# Mutational analysis of a nanobody against a TrkA C-terminal domain-containing protein

The target is a TrkA C-terminal domain-containing protein from Actinomycetes.

Target sequence: MGERVAHRVTGRMLDFIEFEDDYAMVKTRAPAEAVGMPLDQSRLRSKYGVTVVGVKRPGEGFSYATADTVINRGDVVILAGRTSEVERVADLT

Starting nanobody, numbered sequentially: DVQLVESGGGLVQPGGSLRLSCAASESLFNIPVMAWYRQGPGEQRELVAVIFFEGFAIYADSVKGRFTISRDNAKNMVYLLMSNLRPEDTAVYYCNRNKNAPWGQGTQVTVSS

Here is the predicted structure of the unmutated complex.
Amino acid sequence: MGERVAHRVTGRMLDFIEFEDDYAMVKTRAPAEAVGMPLDQSRLRSKYGVTVVGVKRPGEGFSYATADTVINRGDVVILAGRTSEVERVADLT
Amino acid sequence: DVQLVESGGGLVQPGGSLRLSCAASESLFNIPVMAWYRQGPGEQRELVAVIFFEGFAIYADSVKGRFTISRDNAKNMVYLLMSNLRPEDTAVYYCNRNKNAPWGQGTQVTVSS
């Protein structure tokens, strides 16, 4: 609870929604550690339990992410997972 | 805080359609994420669909392919178009920007023959 408020105050997490059962989705810049590789080769799910559900390149619309999606520096992503992990990954960007 | 008024619910037969509306008291240009939730009898409130400012939408598996969330930022409206309704969709439907924000009264959807 307090960590989510702090992230909103700092402005790093621009678009954020919480659900019941401690789950959230956030729109944020692509996490650096997942850039340049297919999502199934990234460690976002295994390390953080966080899934990339959408990707937006600059100047384009959002598309749904798949295991083969490669995200680039400058992309915007939508992350889903447990609230604390989503916030943690969003802060790494 | 933002006041939200849900409407458009009613009694419908299985296989039918309804469009729910959510009127916001504040400009949707200031609310980047909106969602529809539902609560069946004796159940916890559950997420149905999420829509981001740009129109990107995410759906619960149980409604994927049958429901469409949309938003009209100029009219301060969020919609949920429900198609191919099933008895399991019977619930009070709520819109909200976050689970911690005040909830409206919701709108009842009843799917029954």

All structures and outcomes below are computational predictions, and none has been confirmed by experiment.

## Step 1. Positions 56 and 100

With leucine in place of Phe56 and arginine in place of Asn100, the nanobody underperforms the starting design in silico. Originally, Phe56 lies against target Gly54, Ile78 and the Phe62–Tyr64 loop, while the binder's Asn100 hydrogen-bonds to target Glu18. The variant cannot be placed reliably, and either mutation could be responsible.

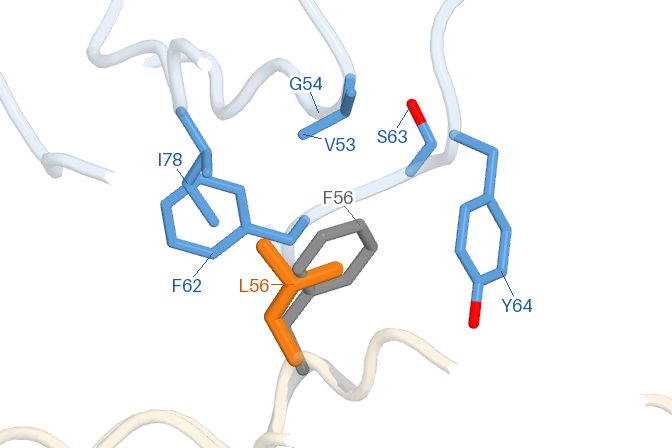
Leucine (orange) in place of Phe56 (gray), overlaid on the earlier pose, with target Gly54, Phe62, Tyr64 and Ile78 in blue. These views use one predicted model apiece and draw its polar contacts as dashes; the text goes by what most predictions agree on, which may be fewer bonds.

## Step 2. Position 99

Threonine in place of Lys99 makes binding less likely, by the model. The long lysine rests along target Glu18, Phe19 and Glu20. Threonine gives no dependable pose, perhaps because it lacks the reach and positive charge that suit this acidic stretch.

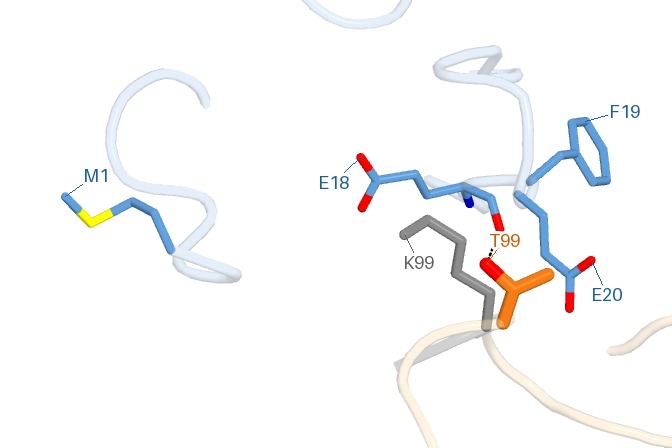
Threonine in place of Lys99, beside target Glu18, Phe19 and Glu20.

## Step 3. Position 58

Threonine in place of Ile58 underperforms in silico. Isoleucine meets target Met25, and a smaller, more polar side chain probably covers that methionine less well, although the variant's placement is uncertain.

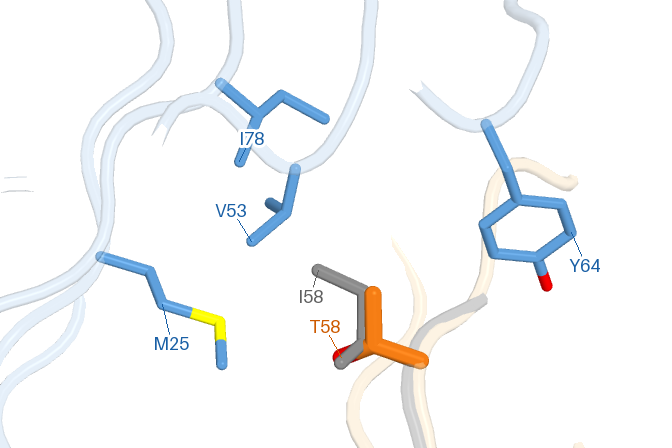
Threonine in place of Ile58, overlaid near target Met25, Val53 and Tyr64.

## Step 4. Positions 52 and 56

Combining tyrosine in place of Phe52 with valine in place of Phe56 lowers the modelled likelihood of binding. Both phenylalanines touch target Ile78, and no reliable complex emerges without them. An added hydroxyl or a lost ring could each disturb this hydrophobic contact.

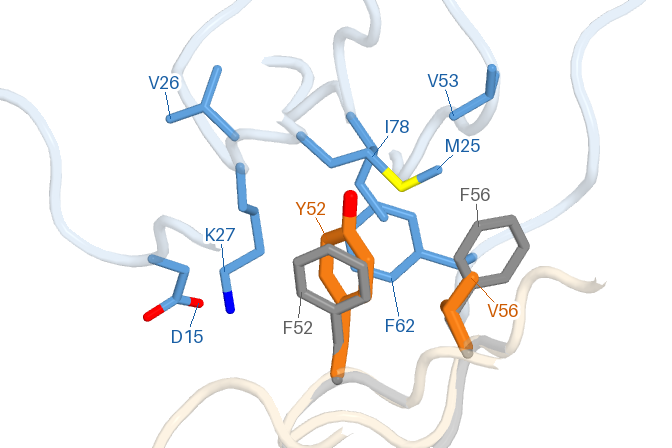
Tyrosine in place of Phe52 and valine in place of Phe56, overlaid near target Lys27, Phe62 and Ile78.

## Step 5. Position 52

Tryptophan in place of Phe52 outperforms the starting design in silico and becomes the current lead. Where phenylalanine reaches only target Ile78, the indole also covers target Asp15, Ile17, Met25, Val26 and Lys27. The larger ring appears to fill space left open across these strands. The binder's Asn98 also gains a hydrogen bond to the backbone of target Glu18.

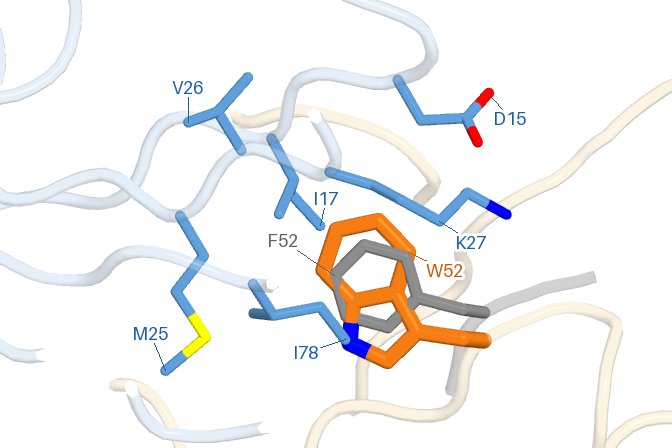
Tryptophan in place of Phe52, among target Asp15, Ile17, Met25, Lys27 and Ile78.

## Step 6. Position 98

Glycine in place of Asn98 performs about as well as the current lead in silico and is not retained. The hydrogen bond to target Glu18 gives way to glancing contact with target Ile17 and Glu18, while the binder's Pro32 reaches target Leu14. That bond therefore seems dispensable.

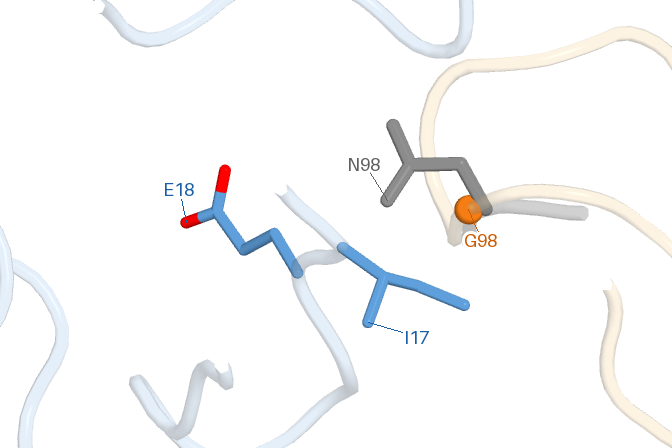
Glycine in place of Asn98, beside target Ile17 and Glu18.

## Step 7. Position 98

With leucine in place of Asn98, the nanobody is far less likely to bind, by the model, and has no convincing pose. Since glycine gives up the same hydrogen bond to target Glu18 without penalty, leucine's nonpolar bulk is the likelier problem.

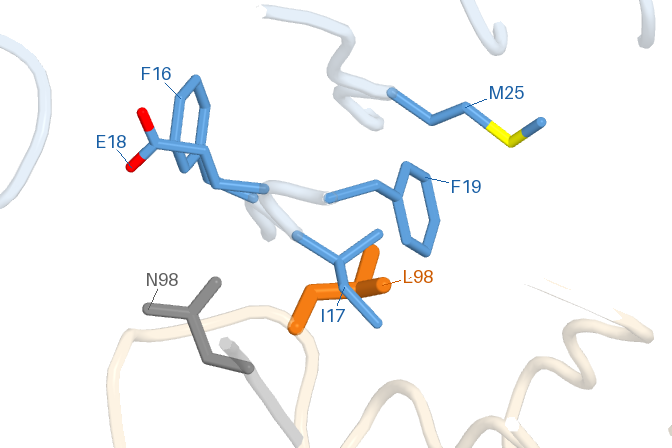
Leucine in place of Asn98, overlaid near target Phe16, Ile17, Glu18 and Phe19.

## Step 8. Positions 56 and 99

Threonine in place of Phe56, together with leucine in place of Lys99, underperforms in silico. Threonine keeps only target Phe62 from the ring's broad footprint, and the binder's Ala57 loses its backbone hydrogen bond to target Tyr64. Leucine still lies along target Glu18–Glu20, but without lysine's charge or backbone hydrogen bond to Glu18. Gains elsewhere, including contacts from the binder's Ile58 to target Phe62 and Tyr64, apparently do not compensate.

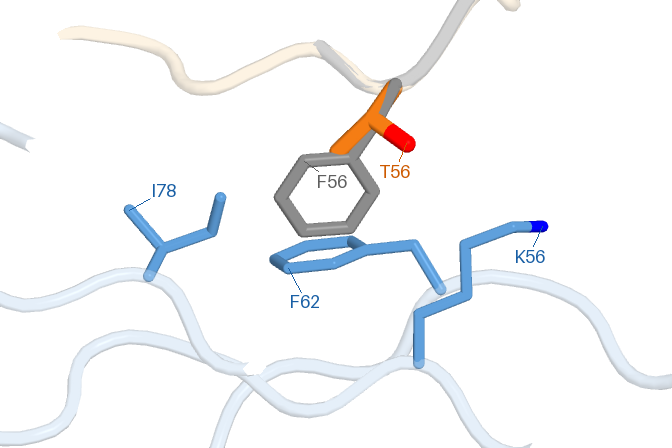
Threonine in place of Phe56, with the earlier binder overlaid on the new pose, near target Lys56, Phe62 and Ile78.

## Step 9. Positions 33 and 52

Leucine in place of Val33 and alanine in place of Trp52 make binding much less likely, by the model. Valine touches target Ile17, and tryptophan spans the surface from target Asp15 to Ile78. Removing the indole plausibly explains why no clear pose remains, but crowding by leucine cannot be excluded.

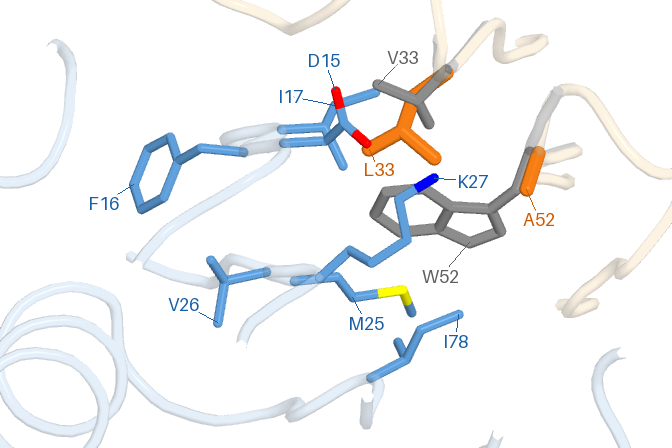
Leucine in place of Val33 and alanine in place of Trp52, overlaid near target Asp15, Ile17 and Met25.

## Step 10. Position 32

Arginine in place of Pro32 outperforms the current lead in silico and is carried forward. Its contact shifts from target Asp15 to Leu14, and the binder's Ile58 gains target Val53. However, the binder's Asn98 loses its hydrogen bond, and its Arg97 approaches the like-charged target Arg12. These mixed changes do not readily explain the gain.

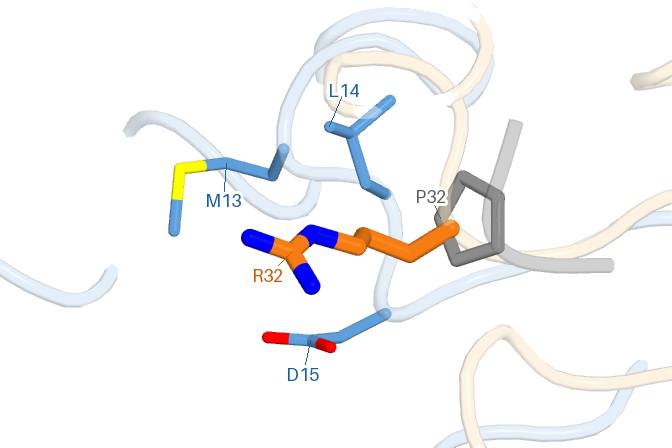
Arginine in place of Pro32, beside target Met13, Leu14 and Asp15.

## Step 11. Positions 31 and 56

A variant with valine in place of Ile31 and tyrosine in place of Phe56 greatly underperforms in silico, leaving its placement unresolved. Ile31 has no persistent target contact, so suspicion falls on a hydroxyl added near target Gly54 and the Phe62–Tyr64 loop, though neither mutation is tested alone.

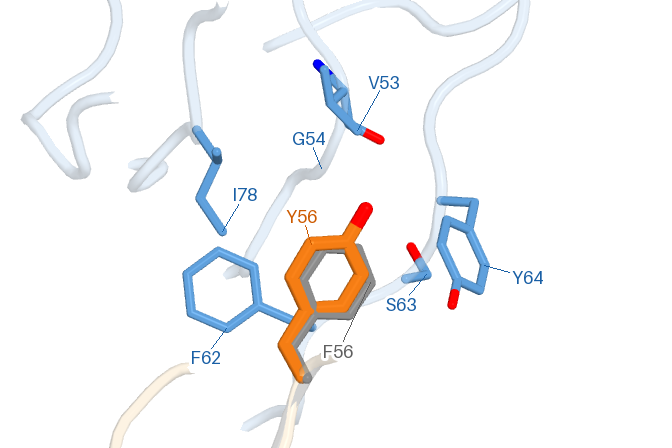
Tyrosine in place of Phe56, overlaid near target Gly54, Phe62 and Tyr64.

## Step 12. Positions 31 and 33

Phenylalanine in place of Ile31 and threonine in place of Val33 leave the nanobody less likely to bind, by the model. Phenylalanine only grazes target Asp15. Threonine keeps target Ile17 and hydrogen-bonds to Asp15, while the binder's Asn98 bonds to target Glu18. Meanwhile, the binder's Glu26 loses a salt bridge to target Arg12, and its Arg32 leaves target Leu14. The new hydrogen bonds may not repay these losses and the cost of desolvating polar groups.

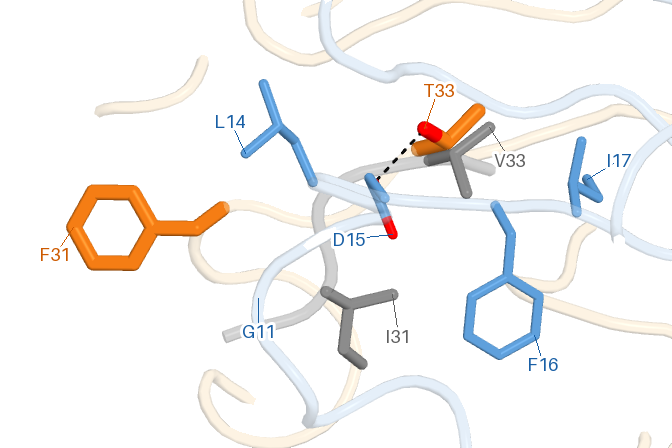
Phenylalanine in place of Ile31 and threonine in place of Val33, near target Leu14, Asp15 and Ile17.

## Step 13. Position 35

Isoleucine in place of Ala35 underperforms by a wide margin in silico. Alanine just brushes target Ile17 and Phe19, yet enlarging it yields no trustworthy complex. There is probably too little room for a branched side chain.

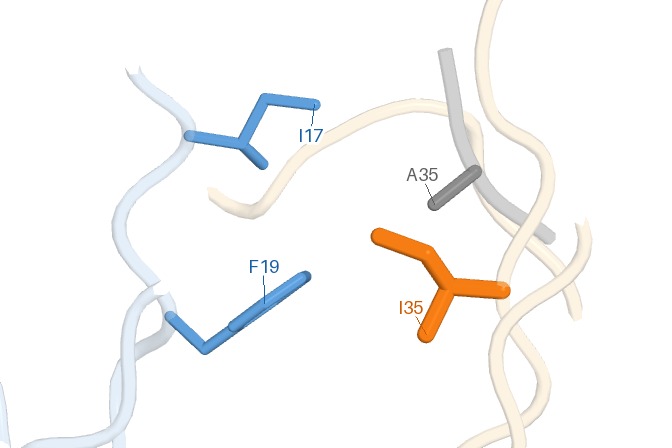
Isoleucine in place of Ala35, beside target Ile17 and Phe19.

## Step 14. Position 54

Tyrosine in place of Glu54 makes binding far less likely, by the model. Glutamate forms a salt bridge with target Lys27 and leans on target Phe62. The variant has no settled pose, suggesting that an aromatic ring cannot replace the charge pair.

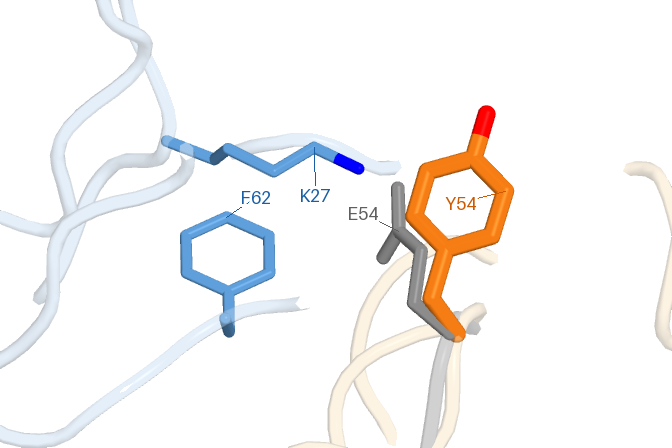
Tyrosine in place of Glu54, overlaid near target Lys27 and Phe62.

## Step 15. Position 98

Leucine in place of Asn98, now alongside Arg32, severely underperforms in silico and again cannot be positioned reliably. In the current lead, asparagine merely skims target Gly11 and Phe16–Glu18, which points again to poor accommodation of leucine rather than a lost bond.

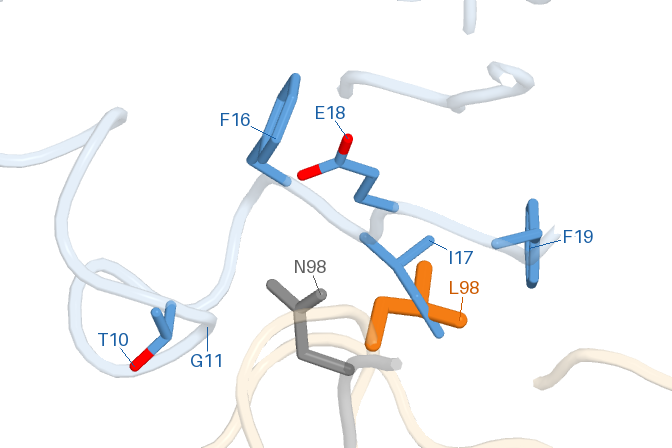
Leucine in place of Asn98, overlaid near target Gly11, Phe16, Ile17 and Glu18.

## Step 16. Positions 32 and 98

With histidine in place of Arg32 and glycine in place of Asn98, the design is more likely to bind, by the model, and becomes the current lead. Histidine lightly touches target Asp15, as glycine does target Ile17 and Glu18. The binder's Val33 gains a backbone hydrogen bond to target Asp15, and its Phe56 reaches target Val53. Target Arg12 loses both its salt bridge with the binder's Glu26 and its unfavorable proximity to the binder's Arg97. Glycine alone is neutral in step 6, so the benefit may come from histidine or from the combination.

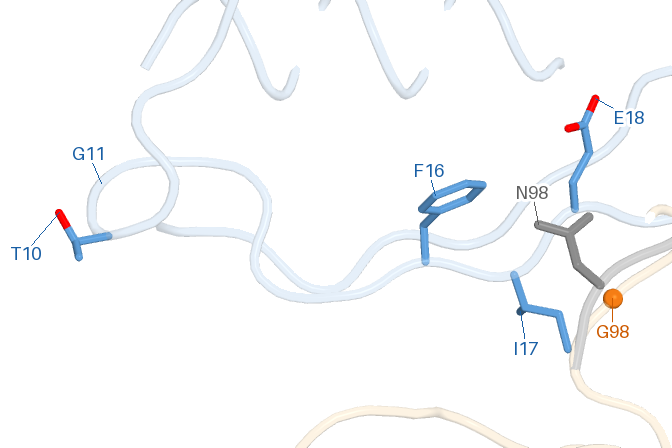
Glycine in place of Asn98, near target Gly11, Phe16, Ile17 and Glu18.

## Step 17. Position 54

Arginine in place of Glu54 greatly underperforms in silico. The salt bridge partner of target Lys27 becomes a positive charge, and repulsion may contribute to the absence of a credible pose.

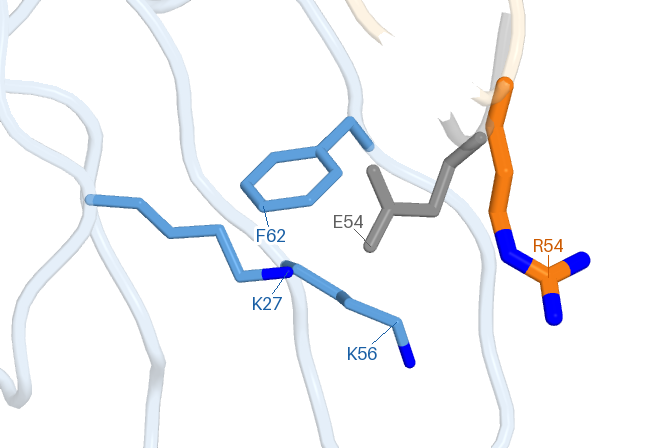
Arginine in place of Glu54, near target Lys27, Lys56 and Phe62.

## Step 18. Positions 50 and 56

Leucine in place of Val50 with threonine in place of Phe56 sharply lowers the modelled likelihood of binding, and the arrangement is uncertain. Leucine may crowd target Phe19, which valine already touches, while threonine probably forfeits much of the contact with the target's Phe62–Tyr64 loop. Their effects cannot be separated.

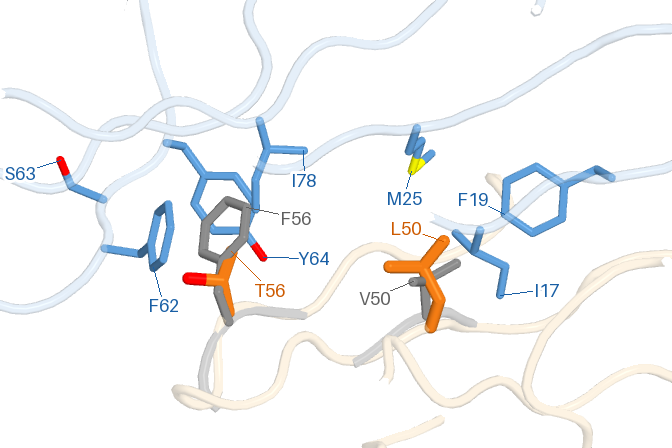
Leucine in place of Val50 and threonine in place of Phe56, overlaid near target Phe19, Phe62 and Tyr64.

## Step 19. Position 54

With glutamine in place of Glu54, binding is far less likely, by the model, and no well-defined complex results. Glutamine nearly matches glutamate in shape but is neutral. Together with tyrosine and arginine, it implicates the negative charge facing target Lys27 as the feature that matters.

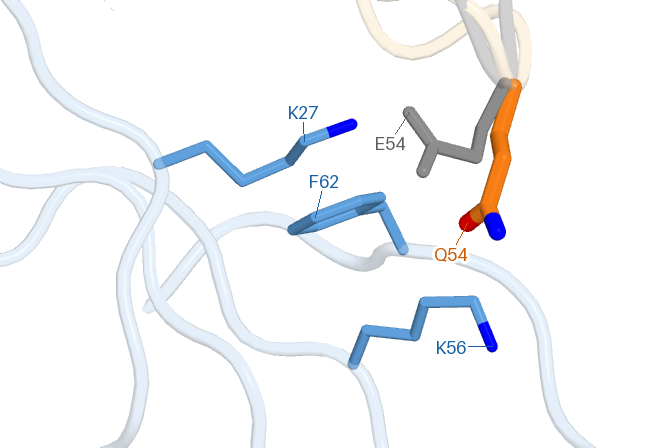
Glutamine in place of Glu54, near target Lys27, Lys56 and Phe62.

## Final design and target preferences

The best design comes from step 16 and carries histidine in place of Pro32, tryptophan in place of Phe52 and glycine in place of Asn98. It far outperforms the starting nanobody in silico, and its interface is predicted with moderate confidence.

Final sequence: DVQLVESGGGLVQPGGSLRLSCAASESLFNIHVMAWYRQGPGEQRELVAVIWFEGFAIYADSVKGRFTISRDNAKNMVYLLMSNLRPEDTAVYYCNRGKNAPWGQGTQVTVSS

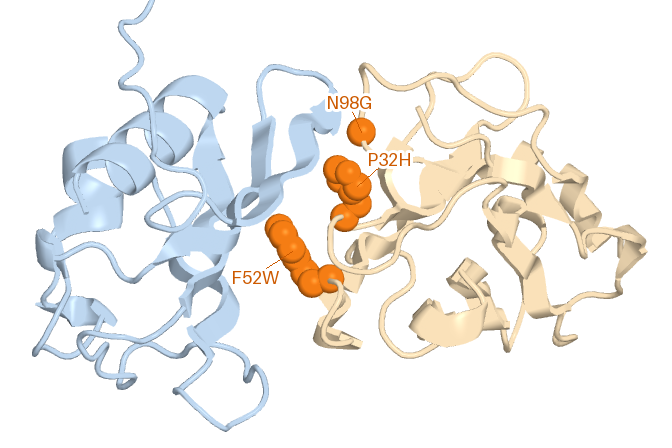
The final complex, with the target pale blue, the binder pale orange and side chains that differ from the start as orange spheres.

The predictions favor an interface centered on CDR2: tryptophan at 52 across target Ile17, Met25 and Ile78, glutamate at 54 facing target Lys27, and a hydrophobic isoleucine at 58 against target Met25 and Val53. Phenylalanine at 56 appears to suit the target's Phe62–Tyr64 loop, although it is only ever replaced alongside another mutation. In CDR3, a long, positive lysine at 99 is favored, ending in a salt bridge with target Glu18. The binder's Tyr37, Leu47 and Val50 surround target Phe19, while its Val33 and Ala57 make backbone hydrogen bonds to target Asp15 and Tyr64, respectively.

Histidine at 32 with glycine at 98 is the best pairing tried, despite little direct contact. The predictions disfavor removing the negative charge at 54, shortening 58 or 99 to threonine, and putting bulky aliphatic side chains at 35 or 98, where light contact need not mean spare room.